# Reviewing a minibinder interface with a DUF309 protein

An aspartate at the start of a helix marks one end of this site on the target, a DUF309 domain-containing protein from Chloroflexota. From there the surface runs along the helix to a loop near the C-terminus.

Target sequence: MIMFDDCNQPLSDEALNGIVTFNAGEYYAQHDIFEALWANTDAPIRILYKAILQVGVGYYQIQQGNLRGAIKMLRRADKWLAQLPDVCRGVDVRQLRHDAKQVHDALMQNGLDHFDMRLLTRVKLVAE

Starting minibinder, 77 residues: NEEEEREEEERFLEMLEQFIEAARDSVNSPEFREFIRELRQYLREGQFEKAREAFRRFAKEFLRELQREEEEEEEQQ

Backbone model:
């Protein structure tokens, strides 16, 4: 069982920027931001950064028309998301886990031809 | 020391450029223009901590407003 004591702290400025970038639909740019955060963080909180970035890469693959890549990445993201508590640094992880799984299931059921791009939801913060 | 301080400032400036580029197409509001003006003023004056505070405030408010708008739209549907 991984201990997430750092989940009770606020987001760093850099992570906040990553979420803004993700929510702007800039999935390639958000990957670079969170990859740097992940690489420079030794504590278990790095899993939050990896989870968000992999959801974003999955969504990027959908934008690029890469069905196989999107499914593979969203499955990886689910494994990272499963390691996190439902809320971490104000991020609504439960909602992100649910939303990303919904995207994965839609891709498995219908592929890209009838994919509803509105399923690519934003990362949510819980109320302070 | 001076070298560490300079490197931190460069990373912050790089982060801000990324933020502004990412947000510009998603935010077209007087609040965003005022944020940019305030940010530029702090940076010209060398007040990097105040620039970080301005960024933090605007980014959190922007994200909260997006979430609030989605909730209101869901209630009206």
């Amino acid at each position: 069982m991984i201990m997430f004591d750092d989940c009770n702290q606020p987001l760093s400025d850099e992570a906040l920027n990553g979420i803004v970038t993700f929510n702007a639909g800039e999935y390639y740019a958000q990957h670079d931001i969170f990859e740097a955060l992940w690489a420079n963080t030794d504590a278990p909180i790095r899993i939050l950064y990896k989870a968000i970035l992999q959801v974003g890469v999955g969504y990027y693959q959908i934008q690029q028309g890469n069905l196989r890549g999107a499914i593979k990445m969203l499955r990886r993201a689910d494994k990272w998301l499963a390691q996190l508590p439902d809320v971490c640094r104000g991020v609504d992880v439960r909602q992100l886990r649910h939303d990303a799984k919904q995207v994965h299931d839609a891709l498995m059921q219908n592929g890209l031809d009838h994919f509803d791009m509105r399923l690519l939801t934003r990362v949510k913060l819980v109320a302070e | 020391n001076e070298e560490e301080e300079r490197e931190e400032e460069e990373r912050f400036l790089e982060m801000l450029e990324q933020f502004i580029e990412a947000a510009r197409d998603s935010v077209n509001s007087p609040e965003f223009r005022e944020f940019i003006r305030e940010l530029r003023q702090y940076l010209r004056e060398g007040q990097f901590e105040k620039a970080r505070e301005a960024f933090r405030r605007f980014a959190k408010e922007f994200l909260r407003e997006l979430q609030r708008e989605e909730e209101e739209e869901e209630e009206q549907q």

All structures and outcomes here are computed rather than measured, with each effect judged by comparing predicted interfaces.

From the binder's first helix, M15 rests against target D13, E14 and N17, F19 against target V20, and A22 against target T21. On its third helix, R52 and R56 form salt bridges with target D13, and F55 lies over target D13 and N17. Binder A59 and K60 meet target L16, while F62 and L63 meet target V20. Farther along, binder L63, R64, L66, Q67 and E70 reach the target's terminal loop.

## L66M and E70Q

Against the target, the design carrying L66M and E70Q is predicted to perform better than the starting one. Binder M66 keeps the leucine's contact with target R122 and adds a backbone hydrogen bond there, along with packing against target N23. Binder Q70 trades the glutamate's salt bridge to target K124 for contact with T121 and R122, including a hydrogen bond to the R122 backbone. Binder Q67 loses its bond to the target L125 backbone.

Flexible, neutral side chains may fit this loop better, though neither change can be credited alone. Both enter the working design, the best so far and the base for subsequent changes.

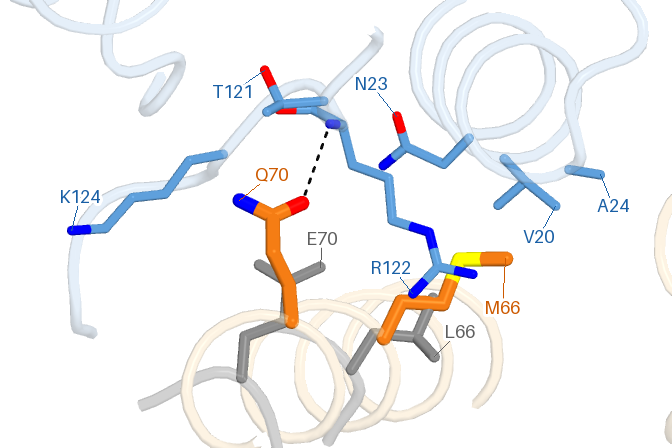
L66M and E70Q beside target N23, T121, R122 and K124, with old side chains in gray, new ones in orange and target residues in blue. Each close-up shows one of several predicted models, with close polar atoms joined by dashes; some don't hold up in repeat predictions, and the text doesn't count them.

## K60Y

The K60Y design is predicted to bind the target better. The lysine touched only target L16, whereas the tyrosine spans L16 and L125, so its ring plausibly covers a nonpolar patch between helix and loop. Binder Q67 regains its bond to the target L125 backbone and R56 settles against target D13, although Q70 loses its contact with target T121 and its bond to R122. K60Y joins the working design.

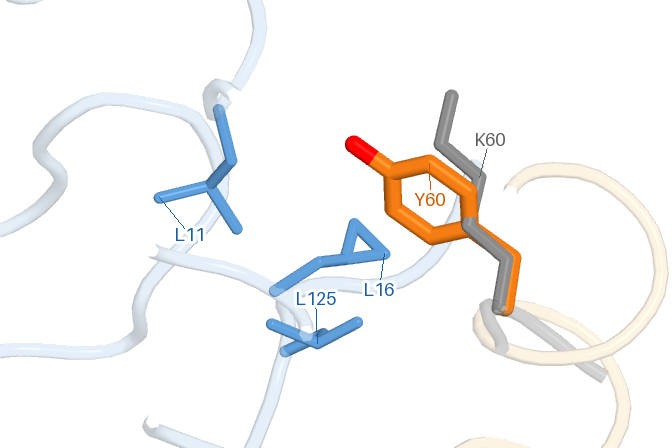
K60Y with target L11, L16 and L125.

## F19G and R56K

Following F19G and R56K, predicted binding is sharply reduced. In the working design, binder F19 covers target N17 and V20, while R56 pairs with target D13 and hydrogen bonds to the L11 backbone. The variant cannot be placed reliably on the target, so its contacts are unknown. Losing the ring, loosening the helix with glycine or shortening the basic side chain could each contribute. Neither change is kept.

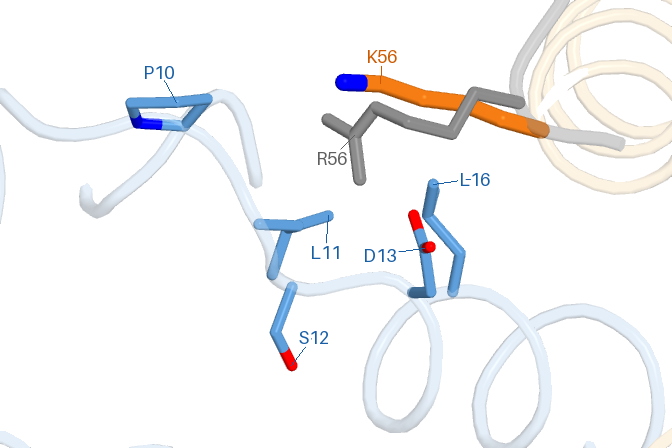
R56K near target L11, S12, D13 and L16.

## Y60H

The Y60H design is predicted to perform worse than the working design. Histidine still touches target L16 but no longer reaches L125, and a new salt bridge from binder R52 to target E14 does not make up the difference. Lysine also missed target L125, which supports the idea that tyrosine helps by spanning both leucines. Y60 stays.

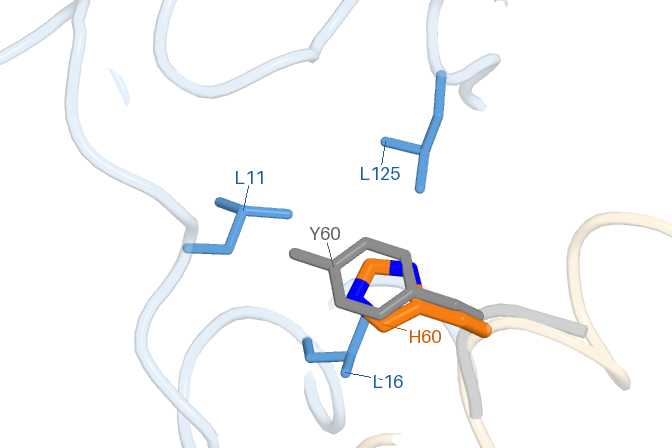
Y60H with target L11, L16 and L125.

## R52K

With R52K, the binder is expected to bind the target far worse. The arginine's salt bridge to target D13 gives way to a glancing contact. Binder Q18 also loses a hydrogen bond to target T21, and F19 comes off target N17. Positive charge alone appears insufficient here, perhaps because pairing with the carboxylate takes arginine's reach and flat guanidinium group. The change is dropped.

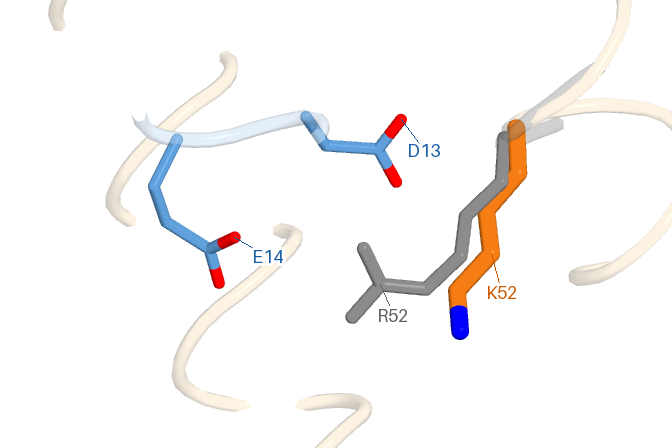
R52K opposite target D13 and E14.

## F19I

After F19I, modelled binding falls steeply. Isoleucine retains contact with target V20 but not N17, and the bond from binder Q18 to target T21 disappears. A shorter, branched side chain probably fills this space less well than a flat ring, despite being nonpolar too. The working design keeps F19.

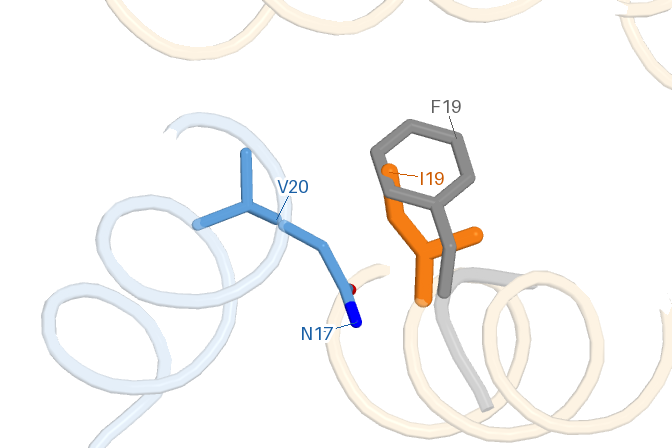
F19I beside target N17 and V20.

## A59S

In the predictions, A59S performs worse than the working design. Serine sits against target L16 just as alanine does, so the local contacts do not explain the decline. A hydroxyl may be costly to bury beside leucine, and a small shift is possible, since binder Q18 loses its hydrogen bonds to target N17 and T21. Alanine is retained.

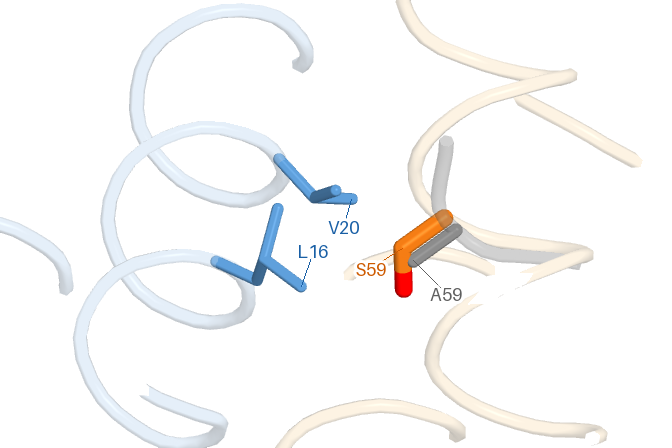
A59S next to target L16 and V20.

## R52W

The R52W design is predicted to bind far worse. Tryptophan cannot reproduce the arginine's salt bridge to target D13, and no dependable binding arrangement emerges. Taken with R52K, this suggests that the position needs both the charge and the shape of arginine, which remains in place.

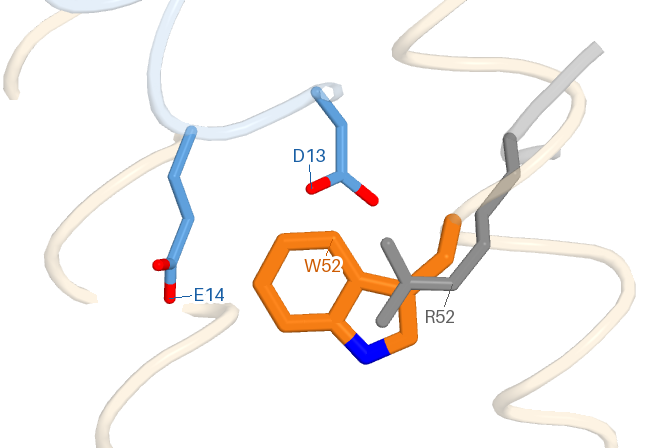
R52W with target D13 and E14.

## L63K

Following L63K, computed binding is greatly reduced. Binder L63 nestles among target I19, V20, N23 and L125, a largely nonpolar hollow between helix and loop. The lysine variant's position on the target is uncertain, but the cost of burying a charge in that hollow is a likely cause. The change is set aside.

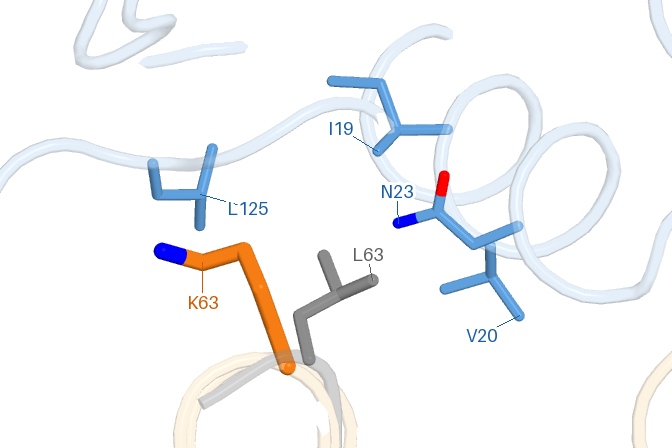
L63K, with the variant laid onto the earlier design's pose, among target I19, V20, N23 and L125.

## A22K and F55L

Together, A22K and F55L are predicted to perform far worse than the working design. Binder A22 only grazes target T21 and A24, whereas K22 lies against V20 and T21 and hydrogen bonds to the latter. Binder L55, however, keeps no steady contact where the phenylalanine covered target D13 and N17. The first helix also loses contacts from M15 to target E14, Q18 to target T21 and F19 to target N17.

The missing ring may outweigh the lysine's gains, or the lysine may push its helix aside. Neither change is carried forward.

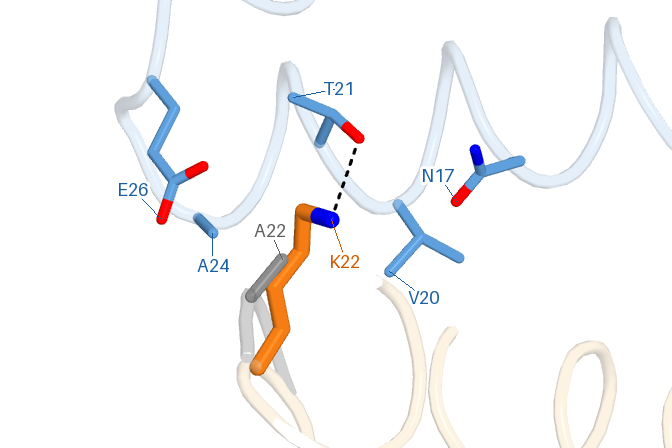
A22K near target V20, T21, A24 and E26.

## F19Q

The F19Q design is expected to bind the target much more weakly. Glutamine hydrogen bonds to target N17 but gives up the ring's packing against N17 and V20. Binder Q18 loses its bonds to target N17 and T21, and M15 leaves target E14. With both isoleucine and glutamine falling short, a broad nonpolar face seems to be what suits this position. F19 stays.

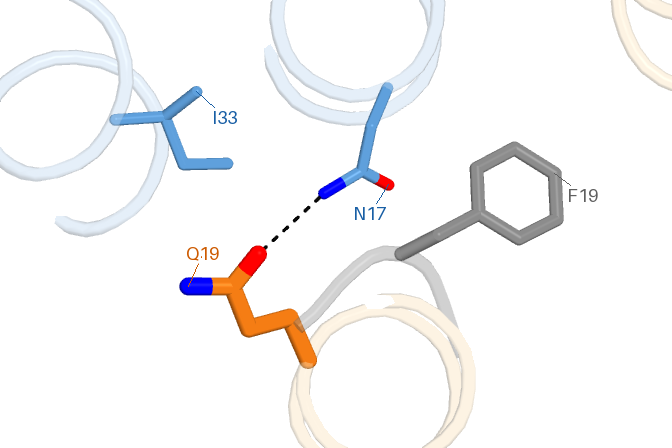
F19Q with target N17 and I33, with the old binder laid onto the new pose.

## M66Y and Q70W

After M66Y and Q70W, predicted binding drops sharply. Binder Y66 touches and hydrogen bonds to target R122, but lacks the methionine's contact with target N23 and its backbone bond. Binder W70 lies against target T121 and K124, where glutamine only brushed R122. These contacts do not readily explain so large a loss, though the bulky rings may be hard to accommodate beside the loop. Both changes are discarded.

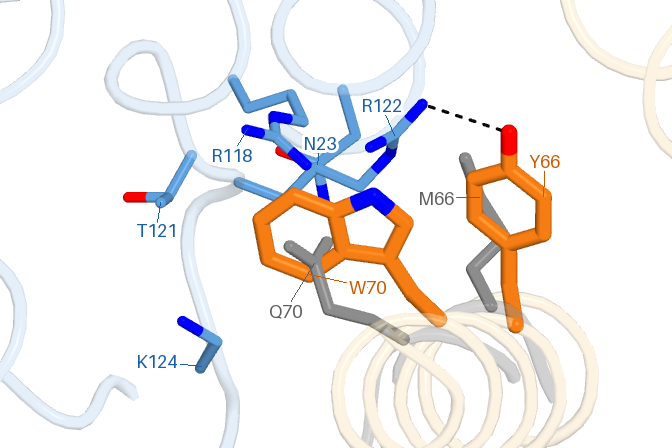
M66Y and Q70W beside target N23, T121, R122 and K124.

## R56F and Q67E

Against the target, the design with R56F and Q67E is computed to fare far worse than the working design. It yields no trustworthy pose, leaving only the old contacts as a guide. Phenylalanine cannot replace the bonds from binder R56 to target D13 and the L11 backbone. Glutamate lacks the amide donor that binder Q67 may use to bond to the target L125 backbone. Either loss could matter, and neither change is kept.

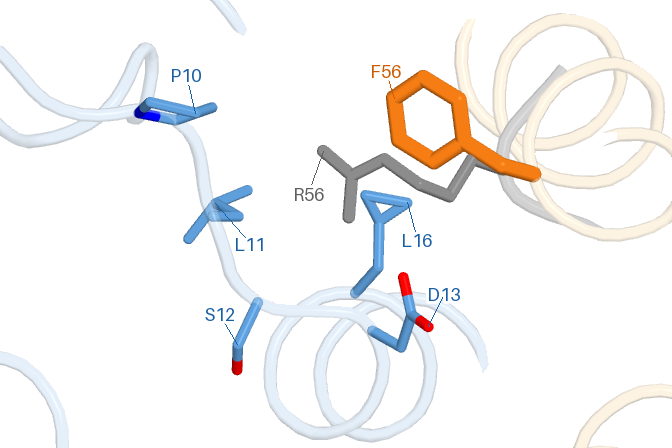
R56F, with the variant laid onto the earlier design's pose, near target L11, S12, D13 and L16.

## Q70M

The Q70M design is predicted to bind about as well as the working design. Methionine rests against target R122, which glutamine only skims, and binder R56 gains contact with target S12. Meanwhile, binder M66 leaves target N23, Q18 loses its bond to target T21, and F19 leaves target N17. Those last losses also accompanied steep declines above, so they are unlikely to explain those declines alone. With no clear gain, Q70 remains.

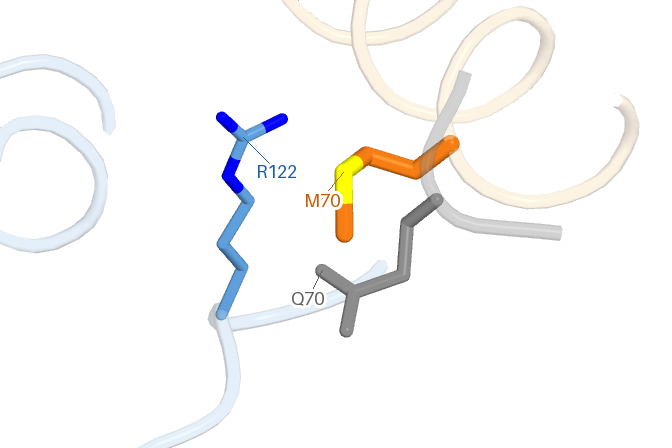
Q70M beside target R122.

## Q18I and R56K

Following Q18I and R56K, modelled binding is much reduced. Binder I18 cannot make the glutamine's hydrogen bonds to target N17 and T21, and only brushes them and I33. Binder K56 keeps a salt bridge to target D13 and touches L16, but loses the bond to the L11 backbone. Binder M15 gains a backbone hydrogen bond to target N17.

The lost polar contacts are a plausible cause. Both designs containing R56K fare poorly, yet each has another change, so the lysine's share is unresolved. Q18 and R56 stay.

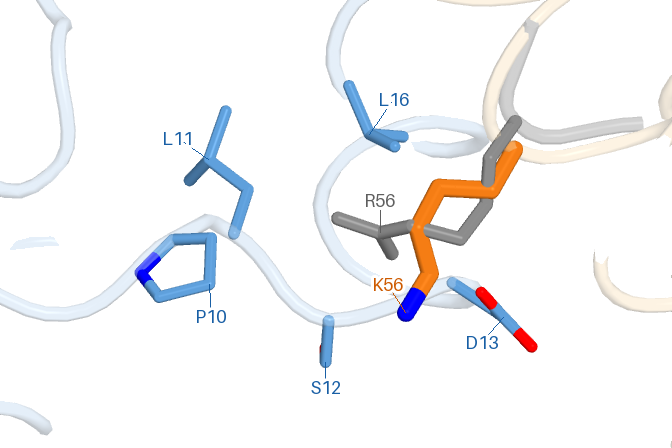
R56K alongside target L11, S12, D13 and L16.

## F55G

F55G is predicted to perform far below the working design. Glycine leaves nothing to lie over target D13 and N17, and may also weaken the third helix. Binder Q18 loses its bond to target T21, and new contacts from A22 to target V20 and R52 to target D13 do not compensate. This isolated change points to a need for the ring, consistent with the earlier design containing F55L. F55 is retained.

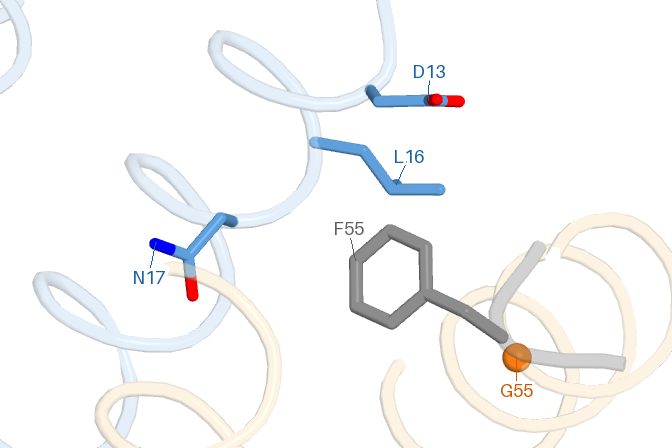
F55G opposite target D13, L16 and N17.

## Q18Y and F62A

The design with Q18Y and F62A is expected to bind the target worse. Neither new side chain holds a steady contact, so binder position 18 gives up its hydrogen bonds to target N17 and T21, and position 62 its packing against target V20. Elsewhere, binder F12 reaches target D13, and Q70 recovers its contact with target T121 and its bond to the R122 backbone. The direct losses presumably outweigh these gains, though their shares cannot be separated. The pair is dropped.

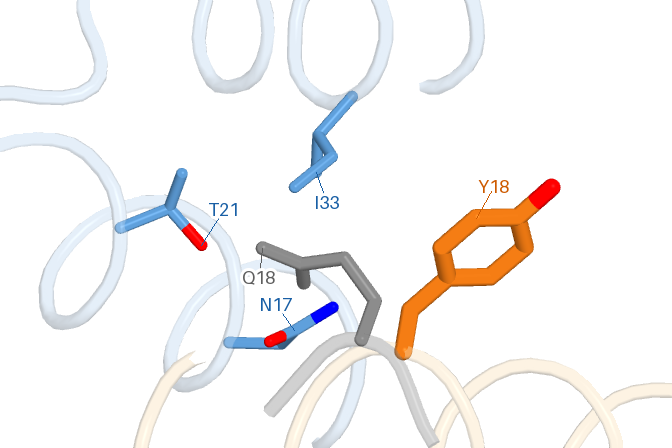
Q18Y near target N17, T21 and I33.

## L63F and R64K

Following L63F and R64K, predicted binding is far weaker. In the working design, binder L63 fills the hollow lined by target I19, V20, N23 and L125, and binder R64 forms a salt bridge with target E128. Where the variant sits is too uncertain for its contacts to be read. The rigid ring may overfill the hollow, or the shorter lysine may pair less well with the glutamate. L63 and R64 both stay.

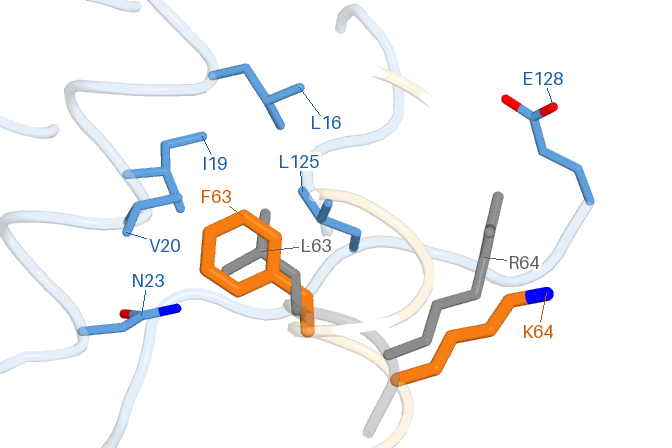
L63F and R64K beside target I19, V20, L125 and E128.

## M15Q

Against the target, the M15Q design is predicted to perform better than the working design. Glutamine preserves the methionine's packing against target D13, E14 and N17, and adds a hydrogen bond to D13 and a backbone hydrogen bond to N17. An amide of similar length probably suits this polar patch better than a thioether does.

Binder R52 now also lies against target D13 and pairs with E14, and Q18 reaches target I33. The gain comes despite binder R56 losing its salt bridge to target D13, Q18 its bond to target T21, and F19 its contact with target N17. M15Q enters the working design.

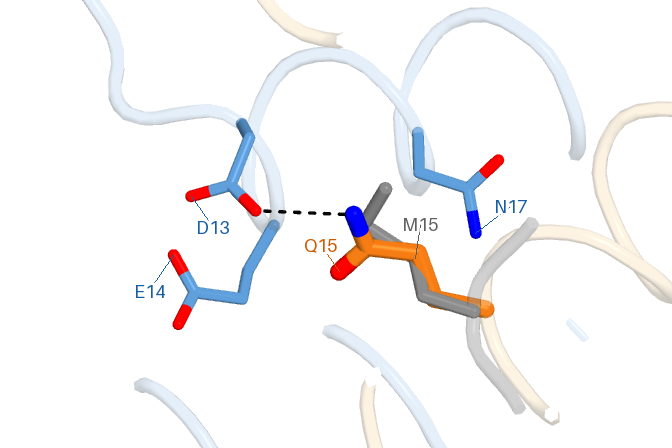
M15Q with target D13, E14 and N17.

## The design with M15Q, K60Y, L66M and E70Q

The best design overall carries M15Q, K60Y, L66M and E70Q. It is predicted to bind far better than the starting design, and its interface is modelled with confidence.

Final sequence: NEEEEREEEERFLEQLEQFIEAARDSVNSPEFREFIRELRQYLREGQFEKAREAFRRFAYEFLREMQREQEEEEEQQ

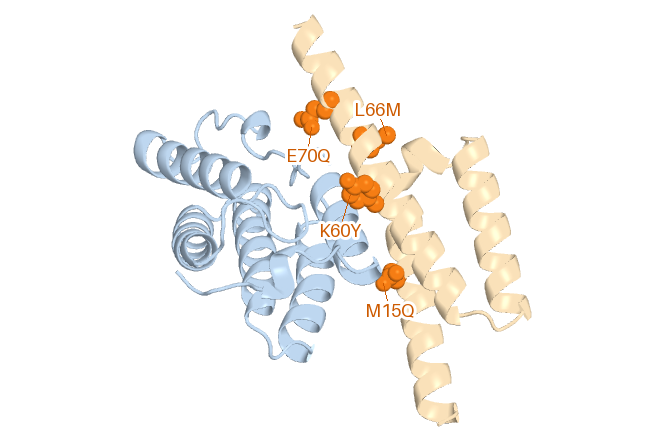
The final complex, with the target in pale blue, the binder in pale orange and the side chains introduced by M15Q, K60Y, L66M and E70Q as orange spheres.

At the acidic end of the site, around target D13 and E14, the predictions favor arginine at binder position 52, a hydrogen-bonding amide at 15 and a phenyl ring at 55. Binder Q18 and R56 also look worth keeping, though neither is changed in isolation.

Across target L16, I19, V20 and L125, they favor nonpolar surfaces of matching shape: phenylalanine at binder position 19, alanine at 59, a tyrosine spanning both leucines at 60 and leucine in the hollow at 63. The case for binder F62, R64, M66 and Q67 rests on paired changes, while position 70 accepts glutamine or methionine about equally.

The predictions argue against lysine or tryptophan at binder position 52, removing the rings at 19 or 55, serine at 59, histidine at 60, a charge at 63, and bulky aromatics together at 66 and 70. Even swaps that preserve charge or nonpolar character can be costly here, so reach and shape appear to matter as much as chemical class.